User: The target is a HupH hydrogenase expression protein C-terminal domain-containing protein from Pseudomonadota: MTEDGLTLKDFMPKSATGNVPLLLHEIRHALRKLAETGERTVIDLGGIPMFGTEIEEFDRMLGRGEVSATIEAGGPTEIWETEFPGVWRVIHRTAEGLTLARQIEIATVPDILAAQPSDIAAGLARLSTRLAYEYDQEDAK

The starting minibinder is: DAEEFRELKDEFEELAKRFYEARDSGDREAMREILERLREVIERSEEVLKSLSPGEYASLSRFIRYLRSIYRFLVSLLA

In silico complex, binder last:
């Protein structure tokens, strides 16, 4: 039976078959912006369909750099640098290991890692209080 | 304070699990409703932050950034 008519591929969105290069070009554009202006970018990976082999290709193309971190802000957040400085992978999970979010962040350092000015002020106050209780009075005894 | 923080974490985590269950069943209306409730958890967390002493501030500040980051991702799944 020769079916020279329309096939399933004729109706598939074109973006479903070419998303890895498109994502890498988007990342390069964002990295150029970071380099030139300091502007940060977050790319949410959930809205971009990739099939199993494409997921592995994307991971391989980004690779893994020297820096990684884990933060327990809610559930664990896993962060690692790709082979491209300024390009980070960010994965938010529940304590049970359910992946809640997968993102690429293009920044000098991922936002959730940074101490904000108000956090620094609170840390200064806390450290000052601890020094007073542990050393400035106890040493006098 | 610590009790309210724990309640907010538990509520957010339960809603996030329900969001993925709704997505698995294709129930987009439930997904939208759950997103609205997640936004409300974020707003309540921000109100709690405003009432905290400086010593408690940093932990909840990162928690709110964690919630916002997940929320933006979940919105991207519905779009």
């Amino acid at each position: 039976m020769t079916e020279d008519g329309l096939t399933l591929k004729d109706f598939m969105p074109k973006s479903a078959t070419g998303n890895v290069p498109l994502l890498l070009h988007e990342i390069r554009h964002a990295l150029r912006k970071l380099a030139e202006t300091g502007e940060r970018t977050v790319i949410d990976l959930g809205g971009i369909p990739m099939f199993g082999t494409e997921i592995e290709e994307f991971d391989r193309m980004l690779g893994r750099g020297e820096v990684s971190a884990t933060i327990e802000a809610g559930g664990p957040t896993e962060i690692w640098e790709t082979e491209f400085p300024g390009v980070w992978r960010v994965i938010h999970r529940t304590a049970e290991g359910l992946t809640l979010a997968r993102q690429i962040e293009i920044a000098t350092v991922p936002d959730i890692l940074a101490a904000q000015p108000s956090d620094i002020a609170a840390g200064l106050a806390r450290l000052s209080t601890r020094l007073a209780y542990e050393y400035d009075q106890e040493d006098a005894k | 304070d610590a009790e309210e923080f724990r309640e907010l974490k538990d509520e957010f985590e339960e809603l996030a699990k329900r969001f993925y269950e709704a997505r698995d069943s294709g129930d987009r209306e439930a997904m939208r409703e759950i997103l609205e409730r997640l936004r409300e958890v974020i707003e309540r967390s921000e109100e709690v932050l405003k009432s905290l002493s400086p010593g408690e501030y940093a932990s909840l500040s990162r928690f709110i950034r964690y919630l916002r980051s997940i929320y933006r991702f979940l919105v991207s799944l519905l779009a």

Where does it sit?

Model: Its third helix lies across target strand residues Asp44, His92 and Gln103, the Ala73–Gly75 loop and the stretch from Asp111 to Arg126. Its first helix reaches target Thr94 and Leu100. All structures and binding effects here are computed predictions, not measurements.

User: The first trial is p.Gly55Glu + p.Leu77Arg. Gly55's backbone hydrogen-bonds to target Arg126, and Leu77 rests on target Gly46. Where does this variant stand?

Model: Behind the start in predicted binding, so it is dropped. Both contacts persist and Glu55 adds a hydrogen bond to target Thr129, which leaves the decline unexplained.

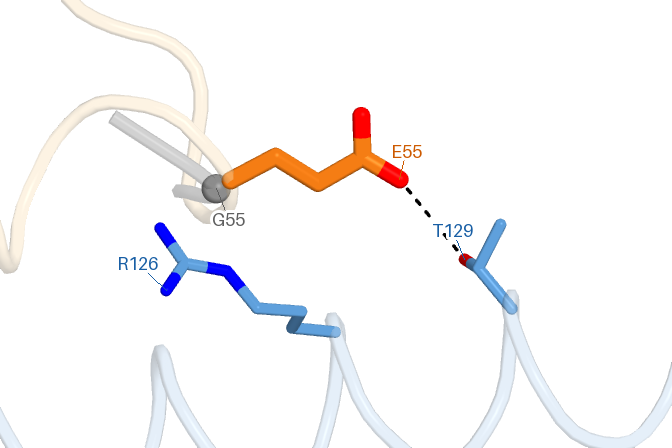
The site of p.Gly55Glu with target Arg126 and Thr129, showing the old residue gray, the new orange and the target blue. These views use one predicted model apiece and draw its polar contacts as dashes; the text follows the consensus of the predictions, so the two can differ.

User: Is binding worse or better with p.Tyr66Lys + p.Phe73Ser + p.Leu77Arg? Tyr66 lies against target Ala73–Gly75 and His92, Phe73 covers target Asp44–Gly46 and Leu100–Arg102, and Leu77 meets target Gly46.

Model: Better, by prediction, and all three carry forward. Lys66 hydrogen-bonds to the backbone of target Ala73, Gly75 and Arg93. Ser73 bonds to target Asp44 and Gln103, while Arg77 takes over binder Arg72's salt bridge to Asp44. Polar groups may suit this surface, though the credit cannot be divided.

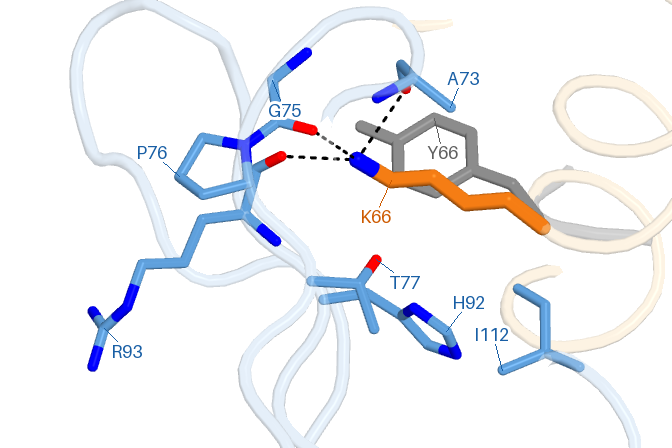
p.Tyr66Lys beside target Ala73, Gly75, His92 and Arg93.

User: Does the reversal p.Lys66Tyr, replacing that backbone-bonding lysine, hold the target more firmly?

Model: No, less firmly in the model, so lysine stays. Tyrosine covers more of the target loop but misses the bond to its Ala73. A flexible, positive side chain probably reaches the backbone oxygens better.

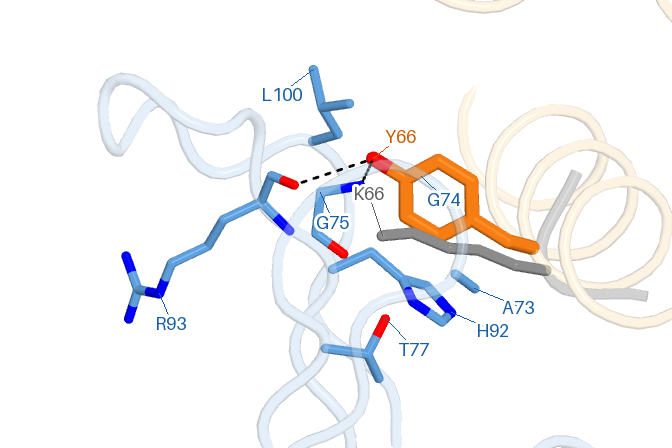
p.Lys66Tyr among target Ala73–Gly75, His92 and Arg93.

User: Predict the consequence of p.Tyr20Leu + p.Gly55Glu. Tyr20 contacts target Leu100 and bonds to its backbone; Gly55 now only grazes target Arg126.

Model: Stronger predicted engagement, and both are kept. Leu20 just brushes target Thr99 and Leu100, while Glu55's backbone bonds to target Arg126. Binder Arg77 now bonds to the backbone of target Leu100, perhaps using room the tyrosine vacates.

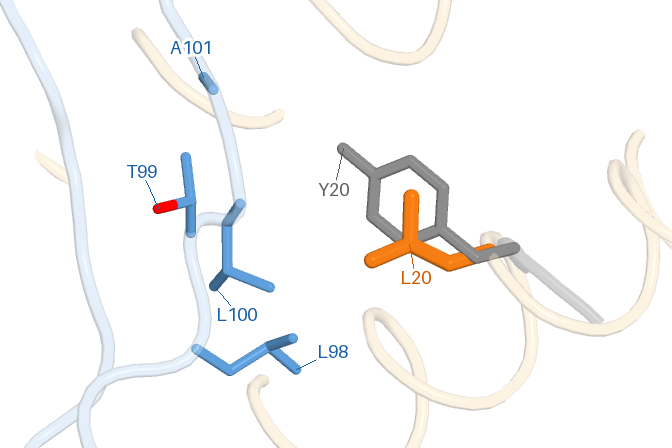
p.Tyr20Leu near target Leu98–Ala101.

User: Ser73 and Arg77 both grip target Asp44. With p.Ser73Asn + p.Arg77Ser, does the binder hold on differently?

Model: Yes, its predicted hold is far weaker, and the pair is discarded. Asn73 bonds to the backbone of target Arg102, and Ser77 to that of target Gly46. Neither engages Asp44, a likely cause.

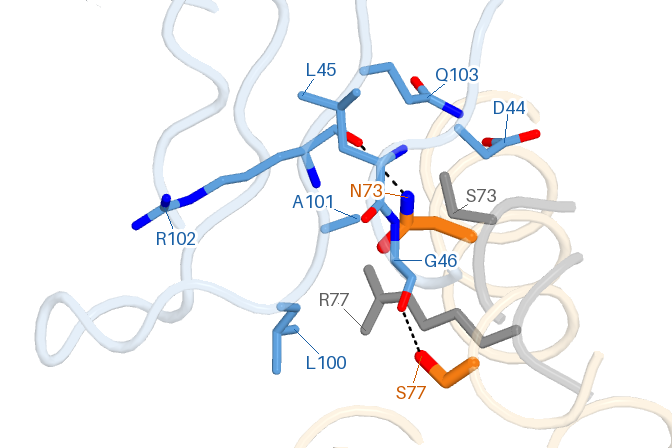
p.Ser73Asn + p.Arg77Ser around target Asp44, Gly46, Arg102 and Gln103.

User: Arg65 forms a salt bridge with target Asp119 and bonds to the backbone of target Asp111 and Ala114. Where does p.Arg65Tyr stand against the best design so far?

Model: Far behind in the prediction, so arginine remains. Tyr65 merely leans on target Ile112. This acidic patch appears to need a positive charge with several hydrogen-bond donors.

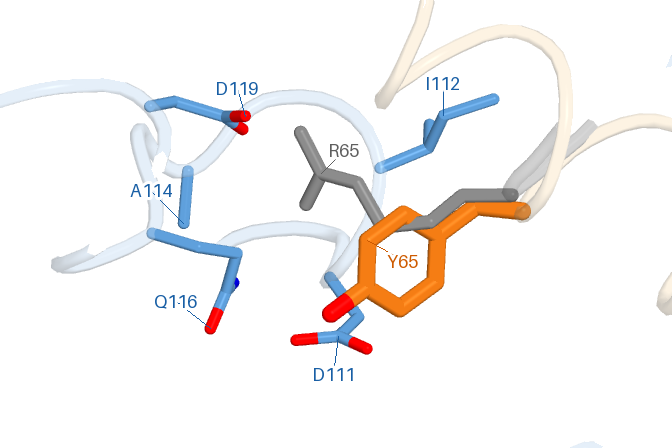
p.Arg65Tyr with target Asp111, Ile112, Ala114 and Asp119.

User: Glu13 touches target Thr94, Arg62 bonds to the backbone of target Ile112 and Leu113, and Ile70 sits on target His92 and Leu100. Is p.Glu13Gly + p.Arg62Tyr + p.Ile70Asp worse or better?

Model: Much worse, as computed, and not adopted. The variant cannot be placed reliably, so its contacts are unknown. Losing arginine's bonds, putting charge against a hydrophobic patch and loosening a helix with glycine could each contribute.

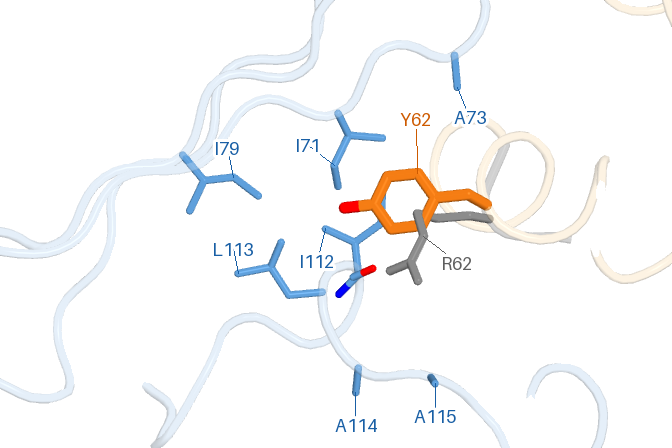
p.Arg62Tyr laid onto the earlier design's pose, near target Ile71 and Ile112–Ala115.

User: Does p.Glu13Phe + p.Arg23Leu + p.Lys66Ser bind more firmly? Glu13 meets target Thr94, Arg23 bonds to the backbone of target Gly46, and Lys66 bonds to the Ala73–Gly75 loop.

Model: No, less firmly by prediction, so it is set aside. Phe13 reaches target Leu100, but Leu23 has no lasting contact and Ser66 seems too short for lysine's bonds. The lost backbone bonds may outweigh the new packing.

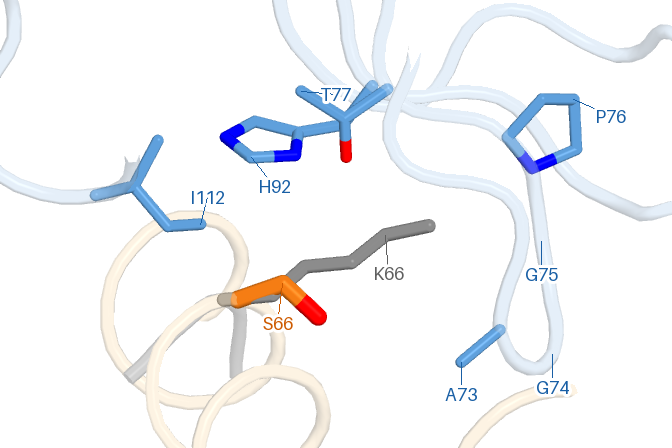
p.Lys66Ser near target Ala73–Thr77, His92 and Ile112.

User: Ser69 hydrogen-bonds to target His92 and Gln103, and Ile70 covers target His92 and Leu100. Predict the effect of p.Ser69Tyr + p.Ile70Ser.

Model: Much weaker engagement is expected, so neither is kept. Tyr69 bonds to target Asp111 but loses serine's side-chain bonds, and Ser70 touches only target Leu100. The close fit around His92 probably suffers.

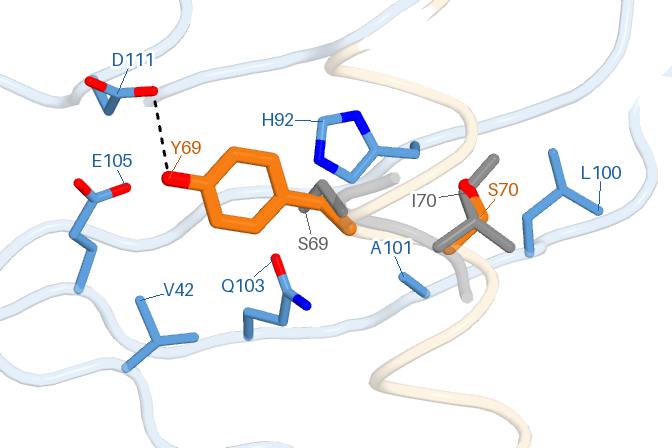
p.Ser69Tyr + p.Ile70Ser with target His92, Leu100, Gln103 and Asp111.

User: Phe63 lies on target Ala73 and Gly74. Does p.Phe63Leu change the hold?

Model: Yes, it is predicted to hold better, and becomes the best design so far. Leu63 touches only target Ala73, and the binder's backbone bonds to target Arg126 disappear. The contacts do not explain the gain, though a smaller side chain may settle more easily against the loop.

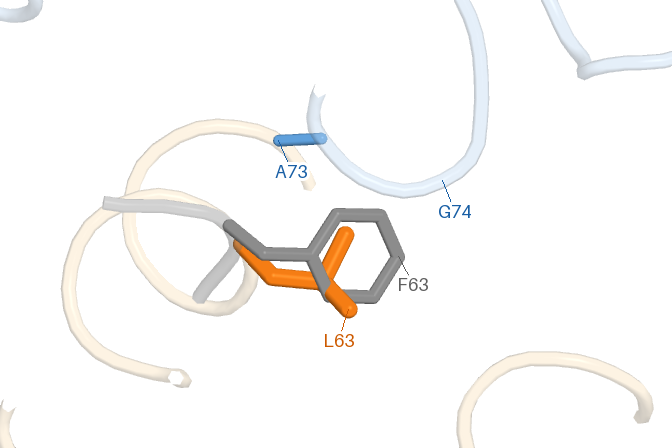
p.Phe63Leu beside target Ala73 and Gly74.

User: Arg39 and Glu43, on the second helix, have no steady target partners. Where does p.Arg39Gln + p.Glu43Asp stand?

Model: About level in predicted binding, and it is not taken up. The replacements also stay clear of the target, presumably why little changes.

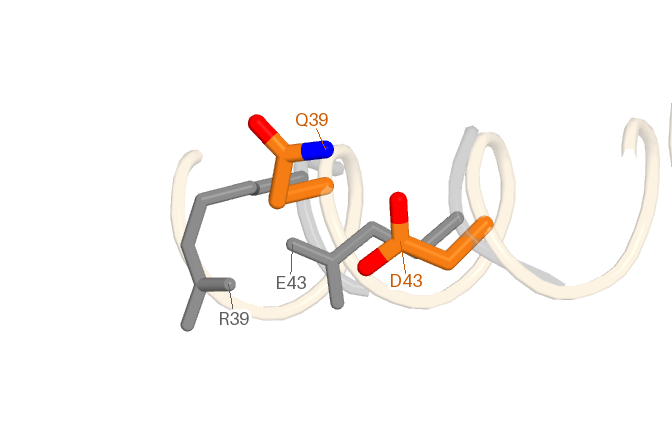
p.Arg39Gln + p.Glu43Asp, with no target residue close enough to draw.

User: Glu13 touches target Thr94 near the like-charged Glu96, Glu55 skims target Arg126, and Ile70 rests on target His92 and Leu100. Is p.Glu13Gln + p.Glu55Ala + p.Ile70Leu worse or better?

Model: Far worse in the prediction, so it is dropped. Each replacement keeps its neighbors, and Gln13 even removes the charge repulsion. The contacts offer no explanation; isoleucine's shape may matter, but it is not tested alone.

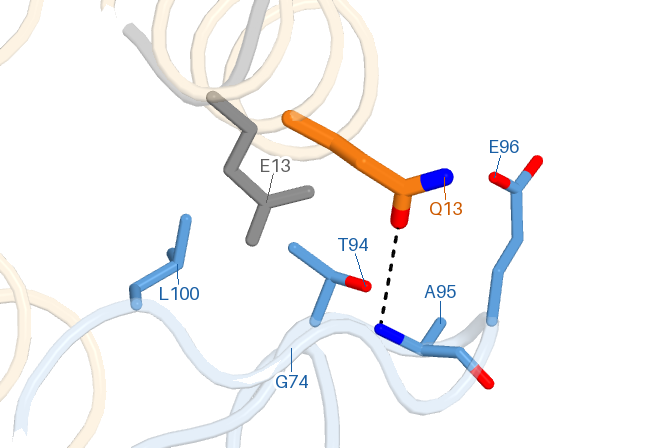
p.Glu13Gln near target Thr94 and Glu96.

User: Ala58 grazes target Asp119 and Ala122, Ser69 bonds to target His92 and Gln103, and Ser76 to target Asp44. Does p.Ala58Tyr + p.Ser69Gln + p.Ser76Lys bind more firmly?

Model: No, far less firmly as modelled, and the originals stay. Tyr58 lies against target Asp119 and Arg126. Gln69 loses the side-chain bond to Gln103, as does binder Ser73, and Lys76 touches Asp44 without bonding. Larger residues may crowd this polar network.

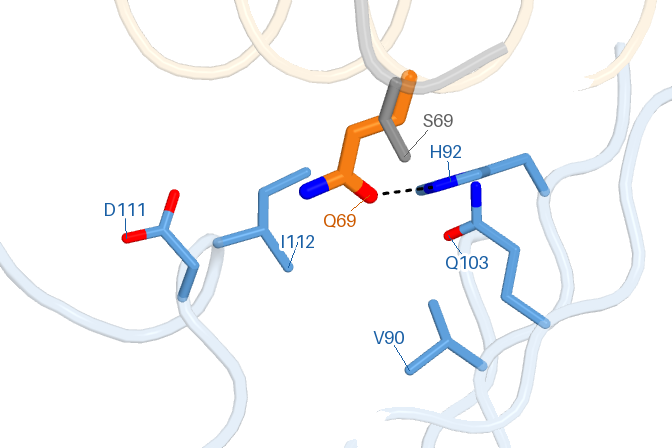
p.Ser69Gln with target His92, Gln103 and Asp111.

User: Predict the consequence of p.Lys9Pro + p.Arg62Met + p.Leu63Lys. Lys9 brushes target Gly74, Arg62 bonds to the backbone of target Ile112–Ala114, and Leu63 meets target Ala73.

Model: Weaker predicted engagement, so none is retained. Pro9 has no stable contact, and Lys63 still meets Ala73. Met62 nestles against target Ile71 and Ile112 but cannot donate arginine's hydrogen bonds. That loss, or proline straining the helix, may be responsible.

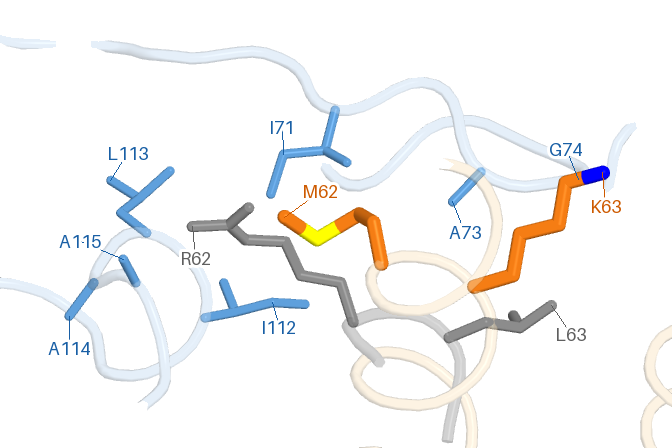
p.Arg62Met + p.Leu63Lys near target Ile71, Ala73 and Ile112–Ala114.

User: Tyr57 only just reaches target Ser118. Does swapping in p.Tyr57His alter the hold?

Model: Not really; the prediction is about the same, and tyrosine stays. His57 lightly touches target Asp119, suggesting a peripheral position.

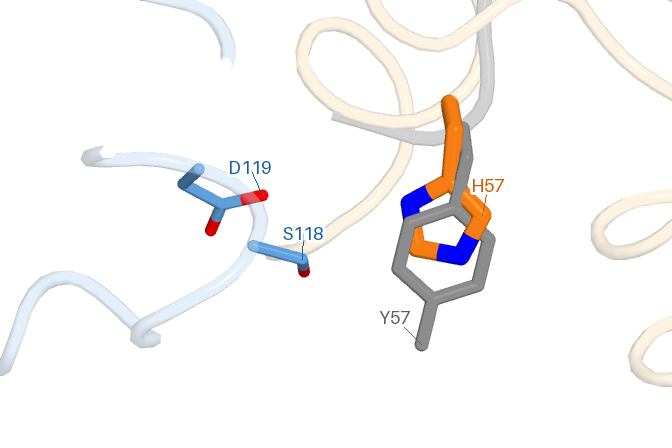
p.Tyr57His beside target Ser118 and Asp119.

User: Lys17 rests on target Leu98, Ser61 bonds to target Asp119, and Arg65 now pairs with both target Asp111 and Asp119. Where does p.Lys17Leu + p.Ser61Ala + p.Arg65Tyr stand?

Model: Behind in predicted binding, so it is not kept. Leu17 spreads over target Thr94, Leu98 and Leu100, while Ala61 loses its bond. Tyr65 hydrogen-bonds to Asp119, but that probably cannot replace the salt bridges.

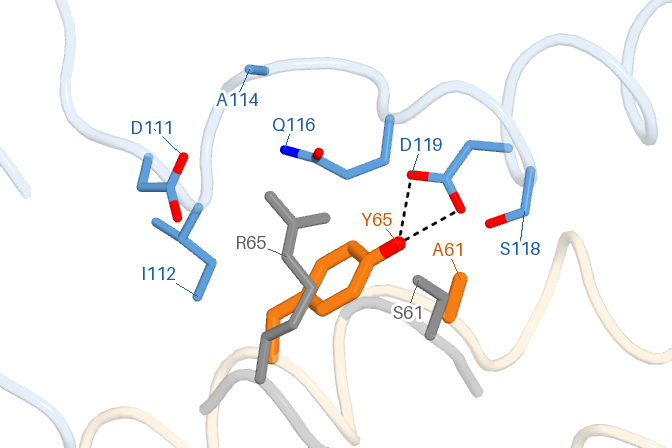
p.Arg65Tyr + p.Ser61Ala with target Asp111, Gln116 and Asp119.

User: Leu74 makes slight contact with target Leu100. Is binding worse or better with p.Leu74Tyr?

Model: Far worse, by prediction, so leucine remains. Tyr74 bonds to the backbone of Leu100, but binder Glu13 and Lys17 lose touch with target Thr94 and Leu98. The ring may displace the first helix.

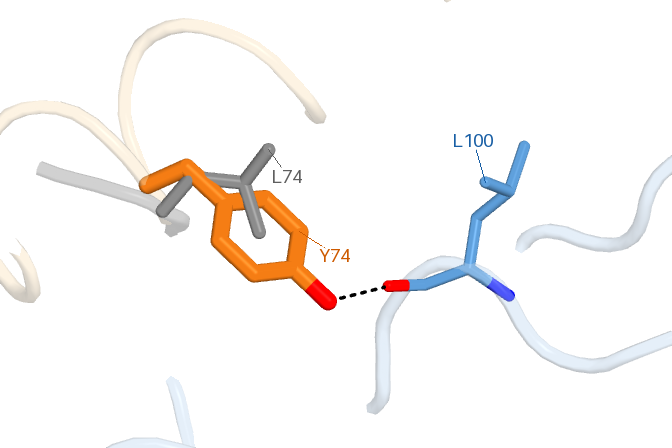
p.Leu74Tyr beside target Leu100.

User: Which design comes out best overall?

Model: The one carrying p.Tyr20Leu + p.Gly55Glu + p.Phe63Leu + p.Tyr66Lys + p.Phe73Ser + p.Leu77Arg. It is predicted to bind far better than the start, with a confidently modelled interface.

Its sequence is: DAEEFRELKDEFEELAKRFLEARDSGDREAMREILERLREVIERSEEVLKSLSPEEYASLSRLIRKLRSIYRSLVSRLA

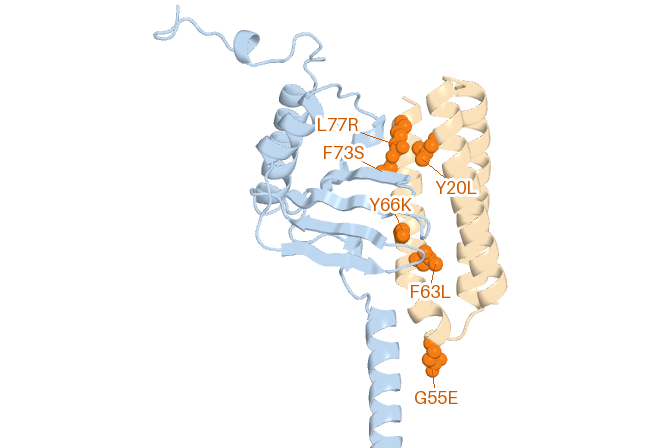
The final complex, target pale blue and binder pale orange, with side chains that differ from the start as orange spheres.

User: What does this target want from a binder?

Model: The predictions favor a third helix with long, positive hydrogen-bond donors. Single mutations support binder Arg65 at target Asp111 and Asp119, and Lys66 at the backbone of target Ala73, Gly75 and Arg93. Combined mutations suggest keeping Arg62 at the target Ile112–Ala114 backbone and Arg77 at target Asp44.

They also favor small serines at binder positions 69, 73 and 76, serving target His92, Gln103 and Asp44, and Ile70 over target His92 and Leu100, though none is tested alone. Leucine suits binder positions 63 and 74, while the changes tried at 39, 43 and 57 matter little.

They argue against aromatic rings at binder positions 63, 65, 66 and 74, and against trading the central hydrogen bonds and salt bridges for extra packing.